# Substitutions in a nanobody designed against a RidA family protein

The starting design is a 120-residue nanobody (VHH) that sits against helices and neighbouring loops of its target, a RidA family protein from Actinomycetota. All structures and binding changes here are computed, not measured.

Target sequence: MRAFNPAGVPGPFGSYSHGIEVESPKRLVFGSGQTGVDTDGRIGEDIEEQSRLMWRNIQGVLAGAGMEISDIVQLTMLLVDRADLSTARAVREEFLDGHRPASTLMFVAGLAHADWRIEVDFVAARTSDQG

Starting design: QVQLQESGGGLVQPGGSLRLSCAASGSISNILMMGWYRQTPGNQRELVATIFSSGKPNYADSLKGRFTISRENAENTVYLQMNSLKPEDTAIYYCKYIIEESILDVASYWGQGTQVTVSS

Computed backbone of the complex, before any changes:
Amino acid sequence: MRAFNPAGVPGPFGSYSHGIEVESPKRLVFGSGQTGVDTDGRIGEDIEEQSRLMWRNIQGVLAGAGMEISDIVQLTMLLVDRADLSTARAVREEFLDGHRPASTLMFVAGLAHADWRIEVDFVAARTSDQG
Amino acid sequence: QVQLQESGGGLVQPGGSLRLSCAASGSISNILMMGWYRQTPGNQRELVATIFSSGKPNYADSLKGRFTISRENAENTVYLQMNSLKPEDTAIYYCKYIIEESILDVASYWGQGTQVTVSS
């Protein structure tokens, strides 16, 4: 898979790539939006806890397909409160650790639950049968 | 470019203590988070502790109460106080900083690592 950022396109302005090219993928996973909720249904107390729970939930979905966070080719990150941006981006970078998938980040009027502060959906891909 | 330098590792007996430090130098904009991770041979790096610019710490569950992360704002330095050390704490300890390099860009930086060895 190939990340690319053409010189004639402004940016990237963040920790993402303009495009991720996947040639002849063997497997595609379309990941439903994950939120900051644990296995008992408890919502994390703040944006840091919700972000960590949410990224762990993404890891769990990927593991069910034998994939890792580095297999994510695209994600959409939804936040509700602009004050949460710095924390949400820091935890994102903690998990992505320099991985720069194609990304959209936006602030929305709300998520399905009033206490959810973050939601991320994603697409992951493998070009080989190896894990 | 940001450069990180760990210090304070070494050999210690079980039940002993060590204090790790990590200083950042270079073109430092806005540090969002500082942290410590550790790695044993053949394994992935695992979280030990993080601390946000606000001073809020987070610890791996298995390490609560034995390790304390702290920061020195004026010196761009993060510390890890490790008490009641056990042989299973033997690892290379890495510091990591997450820095906002521009209004929209965030990057992570790693230190070179410092060895901690706990053995009798």
């Amino acid at each position: 898979m190939r990340a690319f950022n053409p010189a004639g396109v402004p940016g990237p302005f963040g920790s993402y790539s303009h495009g991720i090219e996947v040639e002849s993928p063997k497997r595609l996973v379309f990941g439903s939006g994950q939120t900051g909720v644990d296995t008992d249904g408890r919502i994390g107390e703040d944006i840091e806890e919700q972000s960590r729970l949410m990224w762990r939930n993404i890891q769990g979905v990927l593991a069910g397909a034998g994939m890792e966070i580095s297999d994510i080719v695209q994600l959409t990150m939804l936040l509700v409160d602009r004050a949460d941006l710095s924390t949400a981006r820091a935890v994102r970078e903690e998990f992505l650790d320099g991985h720069r998938p194609a990304s959209t980040l936006m602030f929305v009027a709300g998520l399905a639950h009033a206490d959810w502060r973050i939601e991320v959906d994603f697409v992951a891909a493998r070009t080989s049968d190896q894990g | 470019q940001v450069q990180l330098q760990e210090s304070g590792g070494g050999l210690v007996q079980p039940g002993g203590s060590l204090r790790l430090s990590c200083a950042a130098s270079g073109s430092i904009s806005n540090i969002l988070m500082m942290g410590w991770y550790r790695q044993t041979p053949g394994n992935q790096r695992e979280l030990v502790a993080t601390i946000f610019s606000s001073g809020k710490p987070n610890y791996a569950d298995s390490l609560k109460g034995r390790f304390t992360i702290s920061r020195e704002n004026a010196e761009n330095t993060v510390y890890l106080q490790m008490n009641s050390l056990k042989p299973e704490d033997t690892a290379i300890y890495y510091c990591k900083y997450i820095i906002e390099e521009s209004i929209l860009d965030v990057a992570s930086y790693w230190g070179q690592g410092t060895q901690v060895t706990v053995s009798s």

Numbering runs sequentially along each chain, not by an antibody scheme. The binder's CDR1 rests on target Ala90, while CDR2 meets target Asp46, Glu48, Arg52 and Thr87. CDR3 spans the target's Phe13–Ser15 loop and its stretch from Arg89 to Arg100. Below, residues are the binder's unless assigned to the target.

## Round 1. Positions 58 and 107

The variant with tyrosine in place of Asn58 (CDR2) and valine in place of Ala107 (CDR3) is predicted to bind better. Tyr58 preserves the packing against target Arg52 and adds a hydrogen bond to target Arg56, while Val107, like alanine, only grazes the target. Neighbouring Ser108 gains a backbone hydrogen bond to target Glu93. Neither substitution can be credited alone, and both enter the working design.

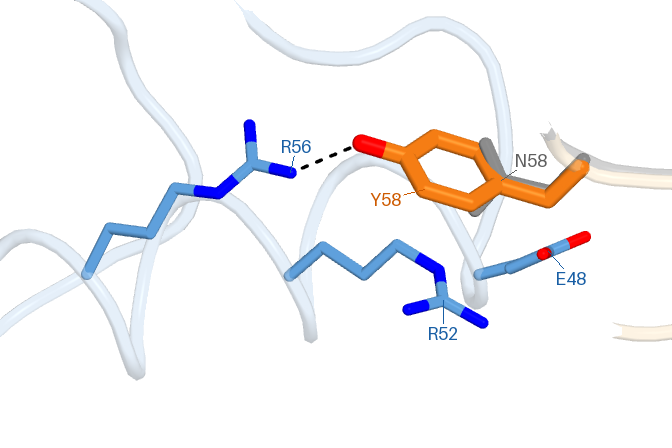
Tyrosine (new, orange) in place of Asn58 (old, gray), with target Glu48, Arg52 and Arg56 (blue). Only one of the repeated predictions is pictured each time, with dashes for its possible hydrogen bonds; the text counts only contacts that most of the models share.

## Round 2. Position 32

With histidine in place of Leu32 in CDR1, predicted binding is reduced. Leucine rests against target Ala90, whereas histidine only brushes target Ser86 and Ala90. Elsewhere, Met33 loses its packing and Lys56 a salt bridge, while CDR3 contacts rearrange. The small nonpolar patch probably suits leucine better than a polar ring, and Leu32 stays.

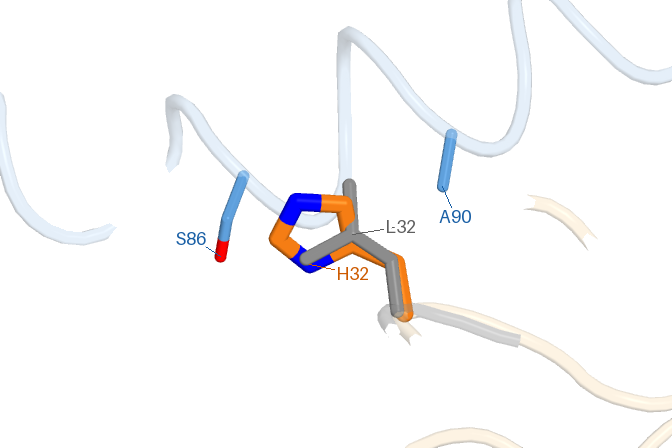
Histidine in place of Leu32, with target Ser86 and Ala90.

## Round 3. Position 56

In predicted binding, isoleucine in place of Lys56 in CDR2 makes the binder far inferior to the working design. Lysine forms salt bridges with target Asp46 and Glu48, which an uncharged side chain cannot supply. That loss is a likely cause, although the variant cannot be placed reliably on the target. Lys56 is retained.

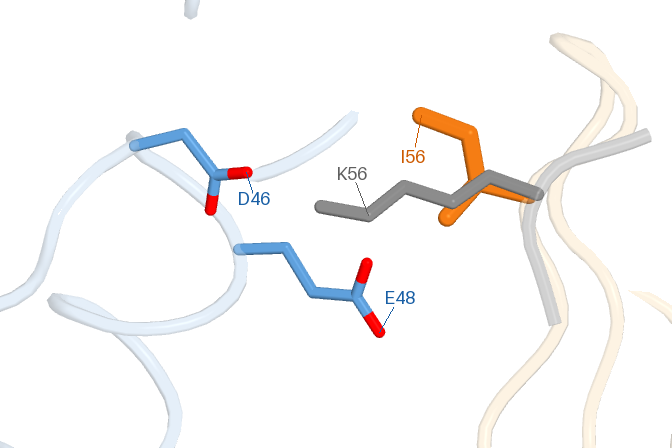
Isoleucine in place of Lys56, with target Asp46 and Glu48.

## Round 4. Position 103

The variant with phenylalanine in place of Ile103 in CDR3 is predicted to bind better. Isoleucine merely skims target Arg89, and phenylalanine target Phe13 and Gly14, so the benefit may be indirect. Leu104 shifts its packing from target Phe13 to target Leu85 and Arg89, and framework Tyr37 gains a hydrogen bond to target Glu94. Phe103 is carried forward.

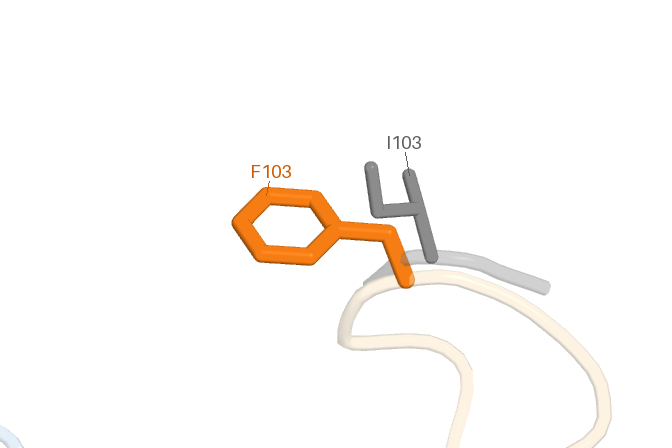
Phenylalanine in place of Ile103, with no target residue near enough to draw.

## Round 5. Positions 50 and 108

With tyrosine in place of Thr50 (CDR2) and arginine in place of Ser108 (CDR3), modelled binding is greatly reduced. Tyr50 trades threonine's hydrogen bond to target Arg52 for one to target Glu48. Arg108 forms a salt bridge with target Asp97 but lacks serine's hydrogen bonds to target Glu93, and Leu104 loses its backbone pairing with target Ser15. The larger side chains may disturb a close fit, and neither is kept.

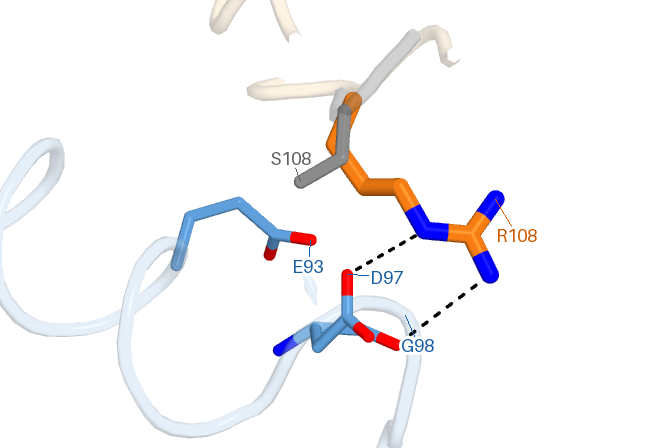
Arginine in place of Ser108, with target Glu93, Asp97 and Gly98.

## Round 6. Positions 105 and 106

Leucine in place of Asp105 and aspartate in place of Val106, both in CDR3, leave computed binding far below that of the working design. Leu105 gives up the salt bridge to target Arg100. Asp106 gains one to target Arg89 but also lies against target Glu93, where like charges may repel. Met33 and Ile98 lose their packing against target Ala90. The pair is discarded.

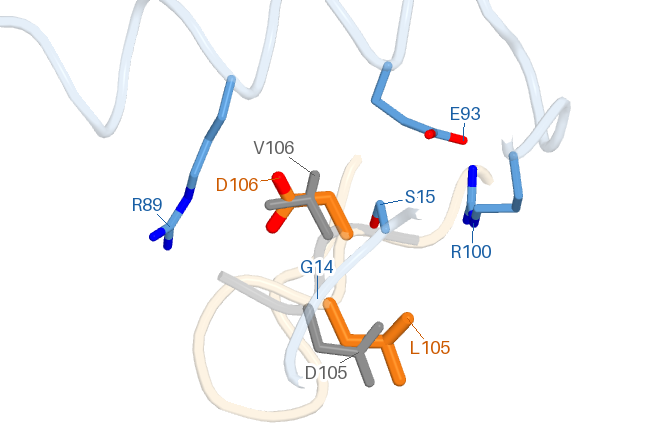
Leucine in place of Asp105 and aspartate in place of Val106, with target Gly14, Ser15, Arg89, Glu93 and Arg100.

## Round 7. Positions 100 and 108

The variant with aspartate in place of both Glu100 and Ser108 in CDR3 is predicted to bind far worse. Glu100 has no persistent target contact in the working design, whereas Ser108 hydrogen-bonds to target Glu93. A carboxylate beside that acid could be repelled, but the variant's placement is too uncertain to confirm this. Neither substitution is adopted.

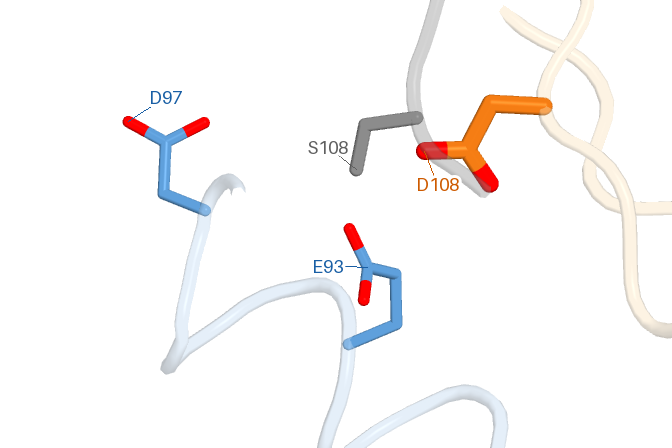
Aspartate in place of Ser108, with target Glu93 and Asp97.

## Round 8. Positions 50 and 108

With tyrosine in place of Thr50 and threonine in place of Ser108, binding is expected to fall sharply. Tyr50 hydrogen-bonds to target Glu48 as well as Arg52. Thr108 keeps a hydrogen bond to target Glu93 but loses serine's backbone bond and packing, and Lys96 loses its hold on target Glu94 and Asp97. Added bulk at either site may shift the interface, and both changes are dropped.

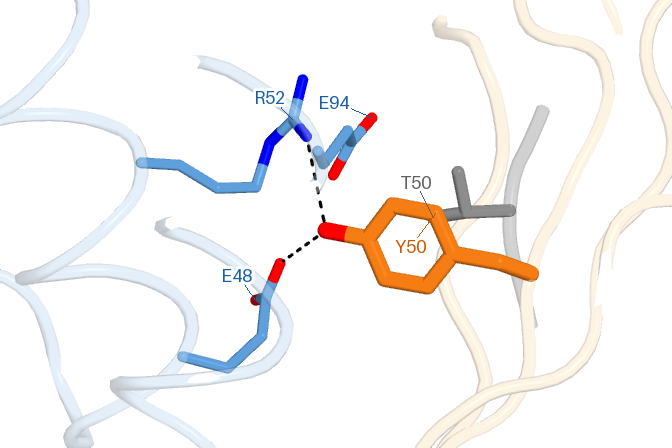
Tyrosine in place of Thr50, with target Glu48, Arg52 and Glu94.

## Round 9. Position 58

In predicted binding, phenylalanine in place of Tyr58 puts the binder on par with the working design. The ring still lies against target Arg52, but the hydrogen bond to target Arg56 disappears, while Asp105 gains one to target Ser15. This suggests that the ring matters more than its hydroxyl. Tyr58 remains.

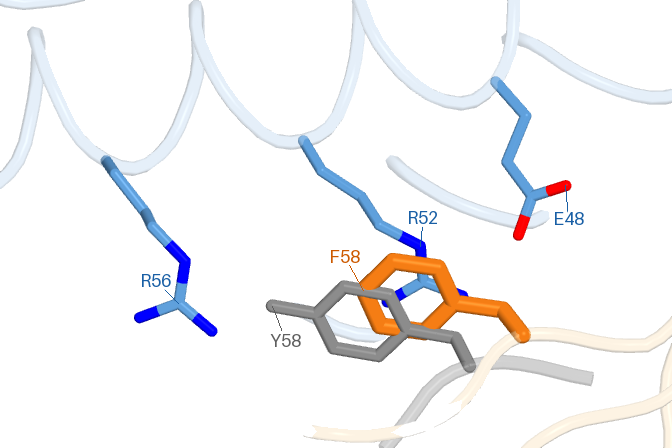
Phenylalanine in place of Tyr58, with target Glu48, Arg52 and Arg56.

## Round 10. Position 96

The variant with threonine in place of Lys96 in CDR3 is predicted to bind worse. Lysine hydrogen-bonds to the backbone of target Glu94 and forms a salt bridge with target Asp97. Threonine makes no lasting contact, probably because it lacks both reach and charge. Packing by Met33 and framework Trp110 is also lost. Lys96 stays.

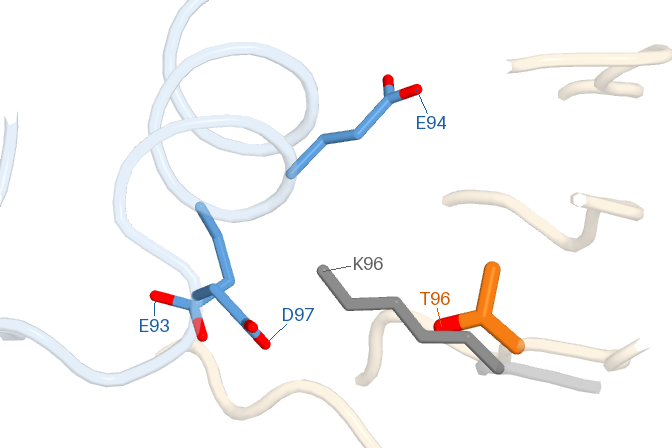
Threonine in place of Lys96, with target Glu93, Glu94 and Asp97.

## Round 11. Positions 107 and 108

With asparagine in place of Val107 and valine in place of Ser108, computed binding is greatly reduced. Val107 touches the target only lightly, whereas valine at 108 removes the hydroxyl that bonds to target Glu93. That loss may contribute, but no dependable model of the complex emerges to show it. The working design is unchanged.

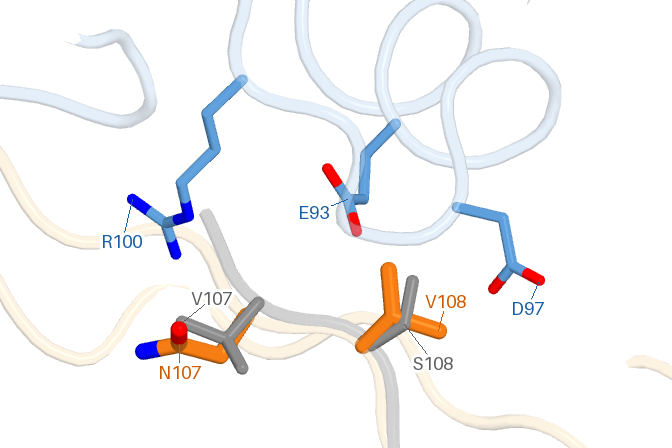
Asparagine in place of Val107 and valine in place of Ser108, overlaid on the earlier design's pose, with target Glu93, Asp97 and Arg100.

## Round 12. Positions 105 and 108

Glutamate in place of Asp105 and tyrosine in place of Ser108 are predicted to make the binder far inferior to the working design. Glutamate lengthens the acid paired with target Arg100, and tyrosine puts a large ring where serine fits against target Glu93. Crowding is plausible, though the new contacts cannot be established. Neither substitution is kept.

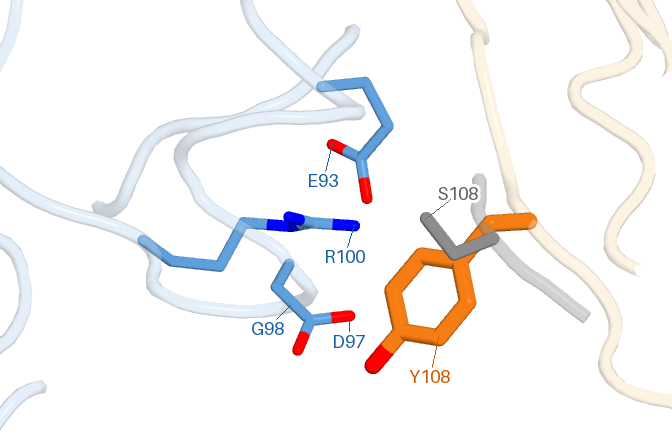
Tyrosine in place of Ser108, with target Glu93, Asp97, Gly98 and Arg100.

## Round 13. Positions 104 and 105

The variant with asparagine in place of Leu104 and tyrosine in place of Asp105, both in CDR3, is predicted to bind about as well. Asn104 keeps the backbone pairing with target Ser15, loses the packing against target Leu85, and hydrogen-bonds to target Arg89 and the backbone of target Phe13. Tyr105 exchanges the salt bridge to target Arg100 for packing against target Gly14. Gains and losses appear to balance, and the pair is not adopted.

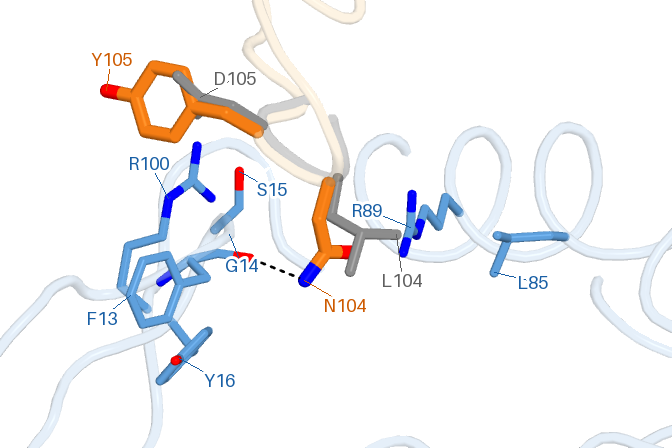
Asparagine in place of Leu104 and tyrosine in place of Asp105, with target Phe13, Gly14, Ser15, Leu85, Arg89 and Arg100.

## Round 14. Position 56

With leucine in place of Lys56, modelled binding is much reduced. Leucine finds no stable partner, and the salt bridges to target Asp46 and Glu48 vanish. Together with round 3, this suggests that the acidic patch needs a positive charge, which a hydrocarbon side chain cannot offer. Lys56 is retained.

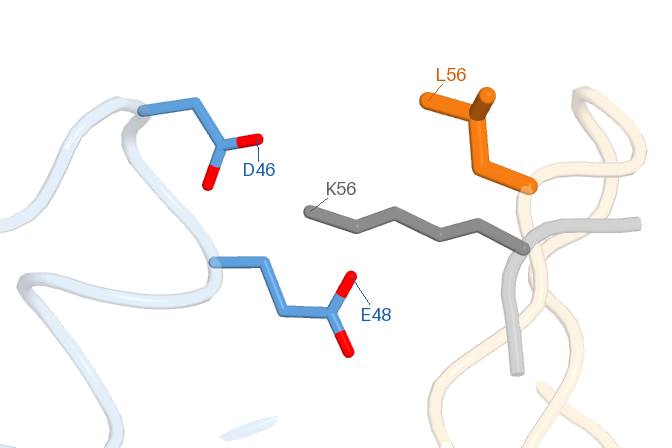
Leucine in place of Lys56, with target Asp46 and Glu48.

## Round 15. Position 58

In predicted binding, glutamate in place of Tyr58 makes the binder inferior to the working design. Target Arg52 and Arg56 might seem natural partners for an acid, but glutamate loses tyrosine's contacts with both and sits near target Glu48. Lost packing and charge repulsion are the likely costs. Tyr58 stays.

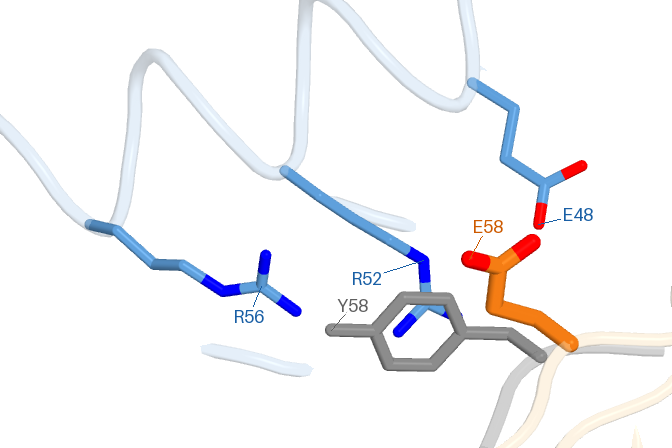
Glutamate in place of Tyr58, with target Glu48, Arg52 and Arg56.

## Round 16. Position 52

The variant with leucine in place of Phe52 in CDR2 is predicted to bind better. Leucine keeps the packing against target Glu48 and Thr87 and gives up that against target Ala90. A smaller side chain may fit more easily, but the contacts do not explain the gain. Leu52 joins the working design.

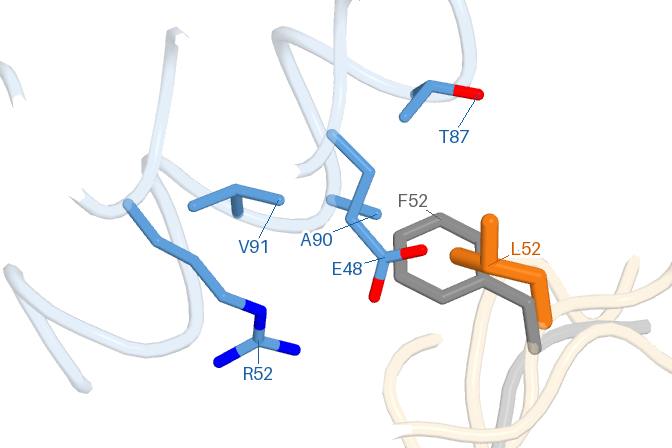
Leucine in place of Phe52, with target Glu48, Arg52, Thr87, Ala90 and Val91.

## Round 17. Position 58

With arginine in place of Tyr58, binding is expected to be greatly reduced. Arginine leaves target Arg52 and Arg56 and forms salt bridges with target Asp46 and Glu48, while Lys56 loses its own bridge to the latter. The new charge appears to compete with Lys56 while sacrificing the ring's packing. The substitution is discarded.

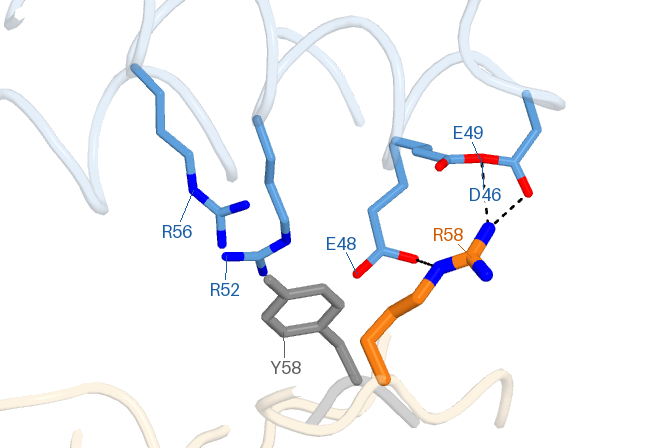
Arginine in place of Tyr58, with target Asp46, Glu48, Glu49, Arg52 and Arg56.

## Round 18. Position 33

Proline in place of Met33 in CDR1 leaves predicted binding far below that of the working design. Methionine covers target Ala90 and Val91, whereas proline reaches only the alanine, and Leu52 loses its packing against target Thr87. Proline's short reach and constrained backbone may both contribute. Met33 remains.

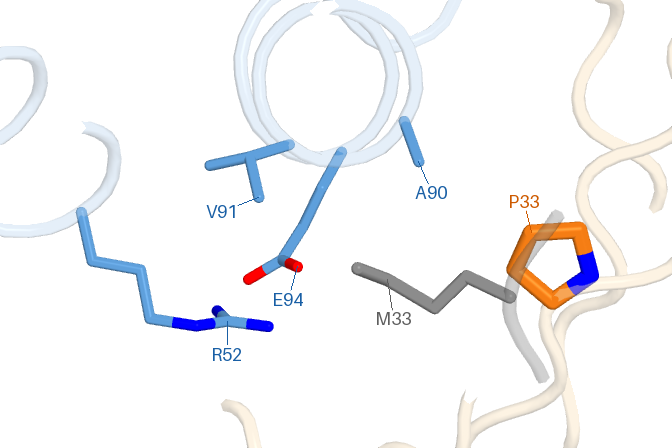
Proline in place of Met33, with target Arg52, Ala90, Val91 and Glu94.

## The final design

The best design carries leucine in place of Phe52, tyrosine in place of Asn58, phenylalanine in place of Ile103 and valine in place of Ala107. It is predicted to bind far better than the starting design, and its interface is modelled with confidence.

Final sequence: QVQLQESGGGLVQPGGSLRLSCAASGSISNILMMGWYRQTPGNQRELVATILSSGKPYYADSLKGRFTISRENAENTVYLQMNSLKPEDTAIYYCKYIIEESFLDVVSYWGQGTQVTVSS

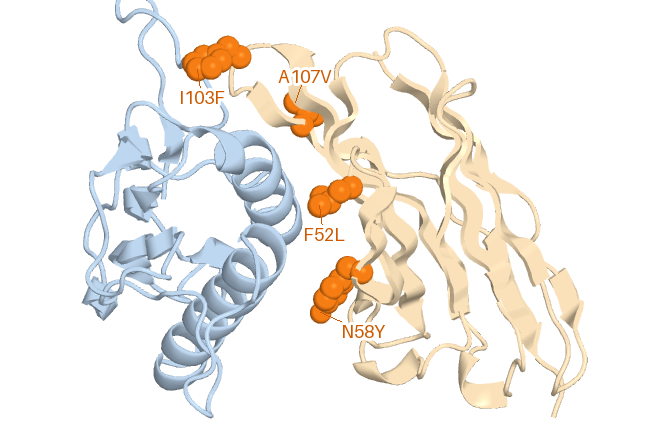
The final complex, with the target pale blue, the binder pale orange and side chains that differ from the start as orange spheres.

## What this target wants from a binder

The predictions favor lysines facing the target's acidic patches: Lys56 at target Asp46 and Glu48, and Lys96 at target Asp97. Between them, they favor aliphatic side chains, with Leu32 and Met33 on target Ala90 and Leu52 on target Thr87. Position 58 does best with an aromatic ring against target Arg52.

In CDR3, the favored designs keep the backbone of positions 104 and 106 bonded to target Ser15 and carry phenylalanine at 103, whose benefit seems indirect. The side chains at 104 and 105 tolerate at least one joint replacement. Small hydroxyl-bearing Thr50 and Ser108 appear worth preserving: every variant that alters either is predicted to bind far worse, although neither is changed alone.

The predictions disfavor hydrophobic replacements for Lys56, threonine at 96, either charge at 58, histidine at 32 and proline at 33. They also argue against adding salt bridges or hydrogen bonds at the expense of those already in place.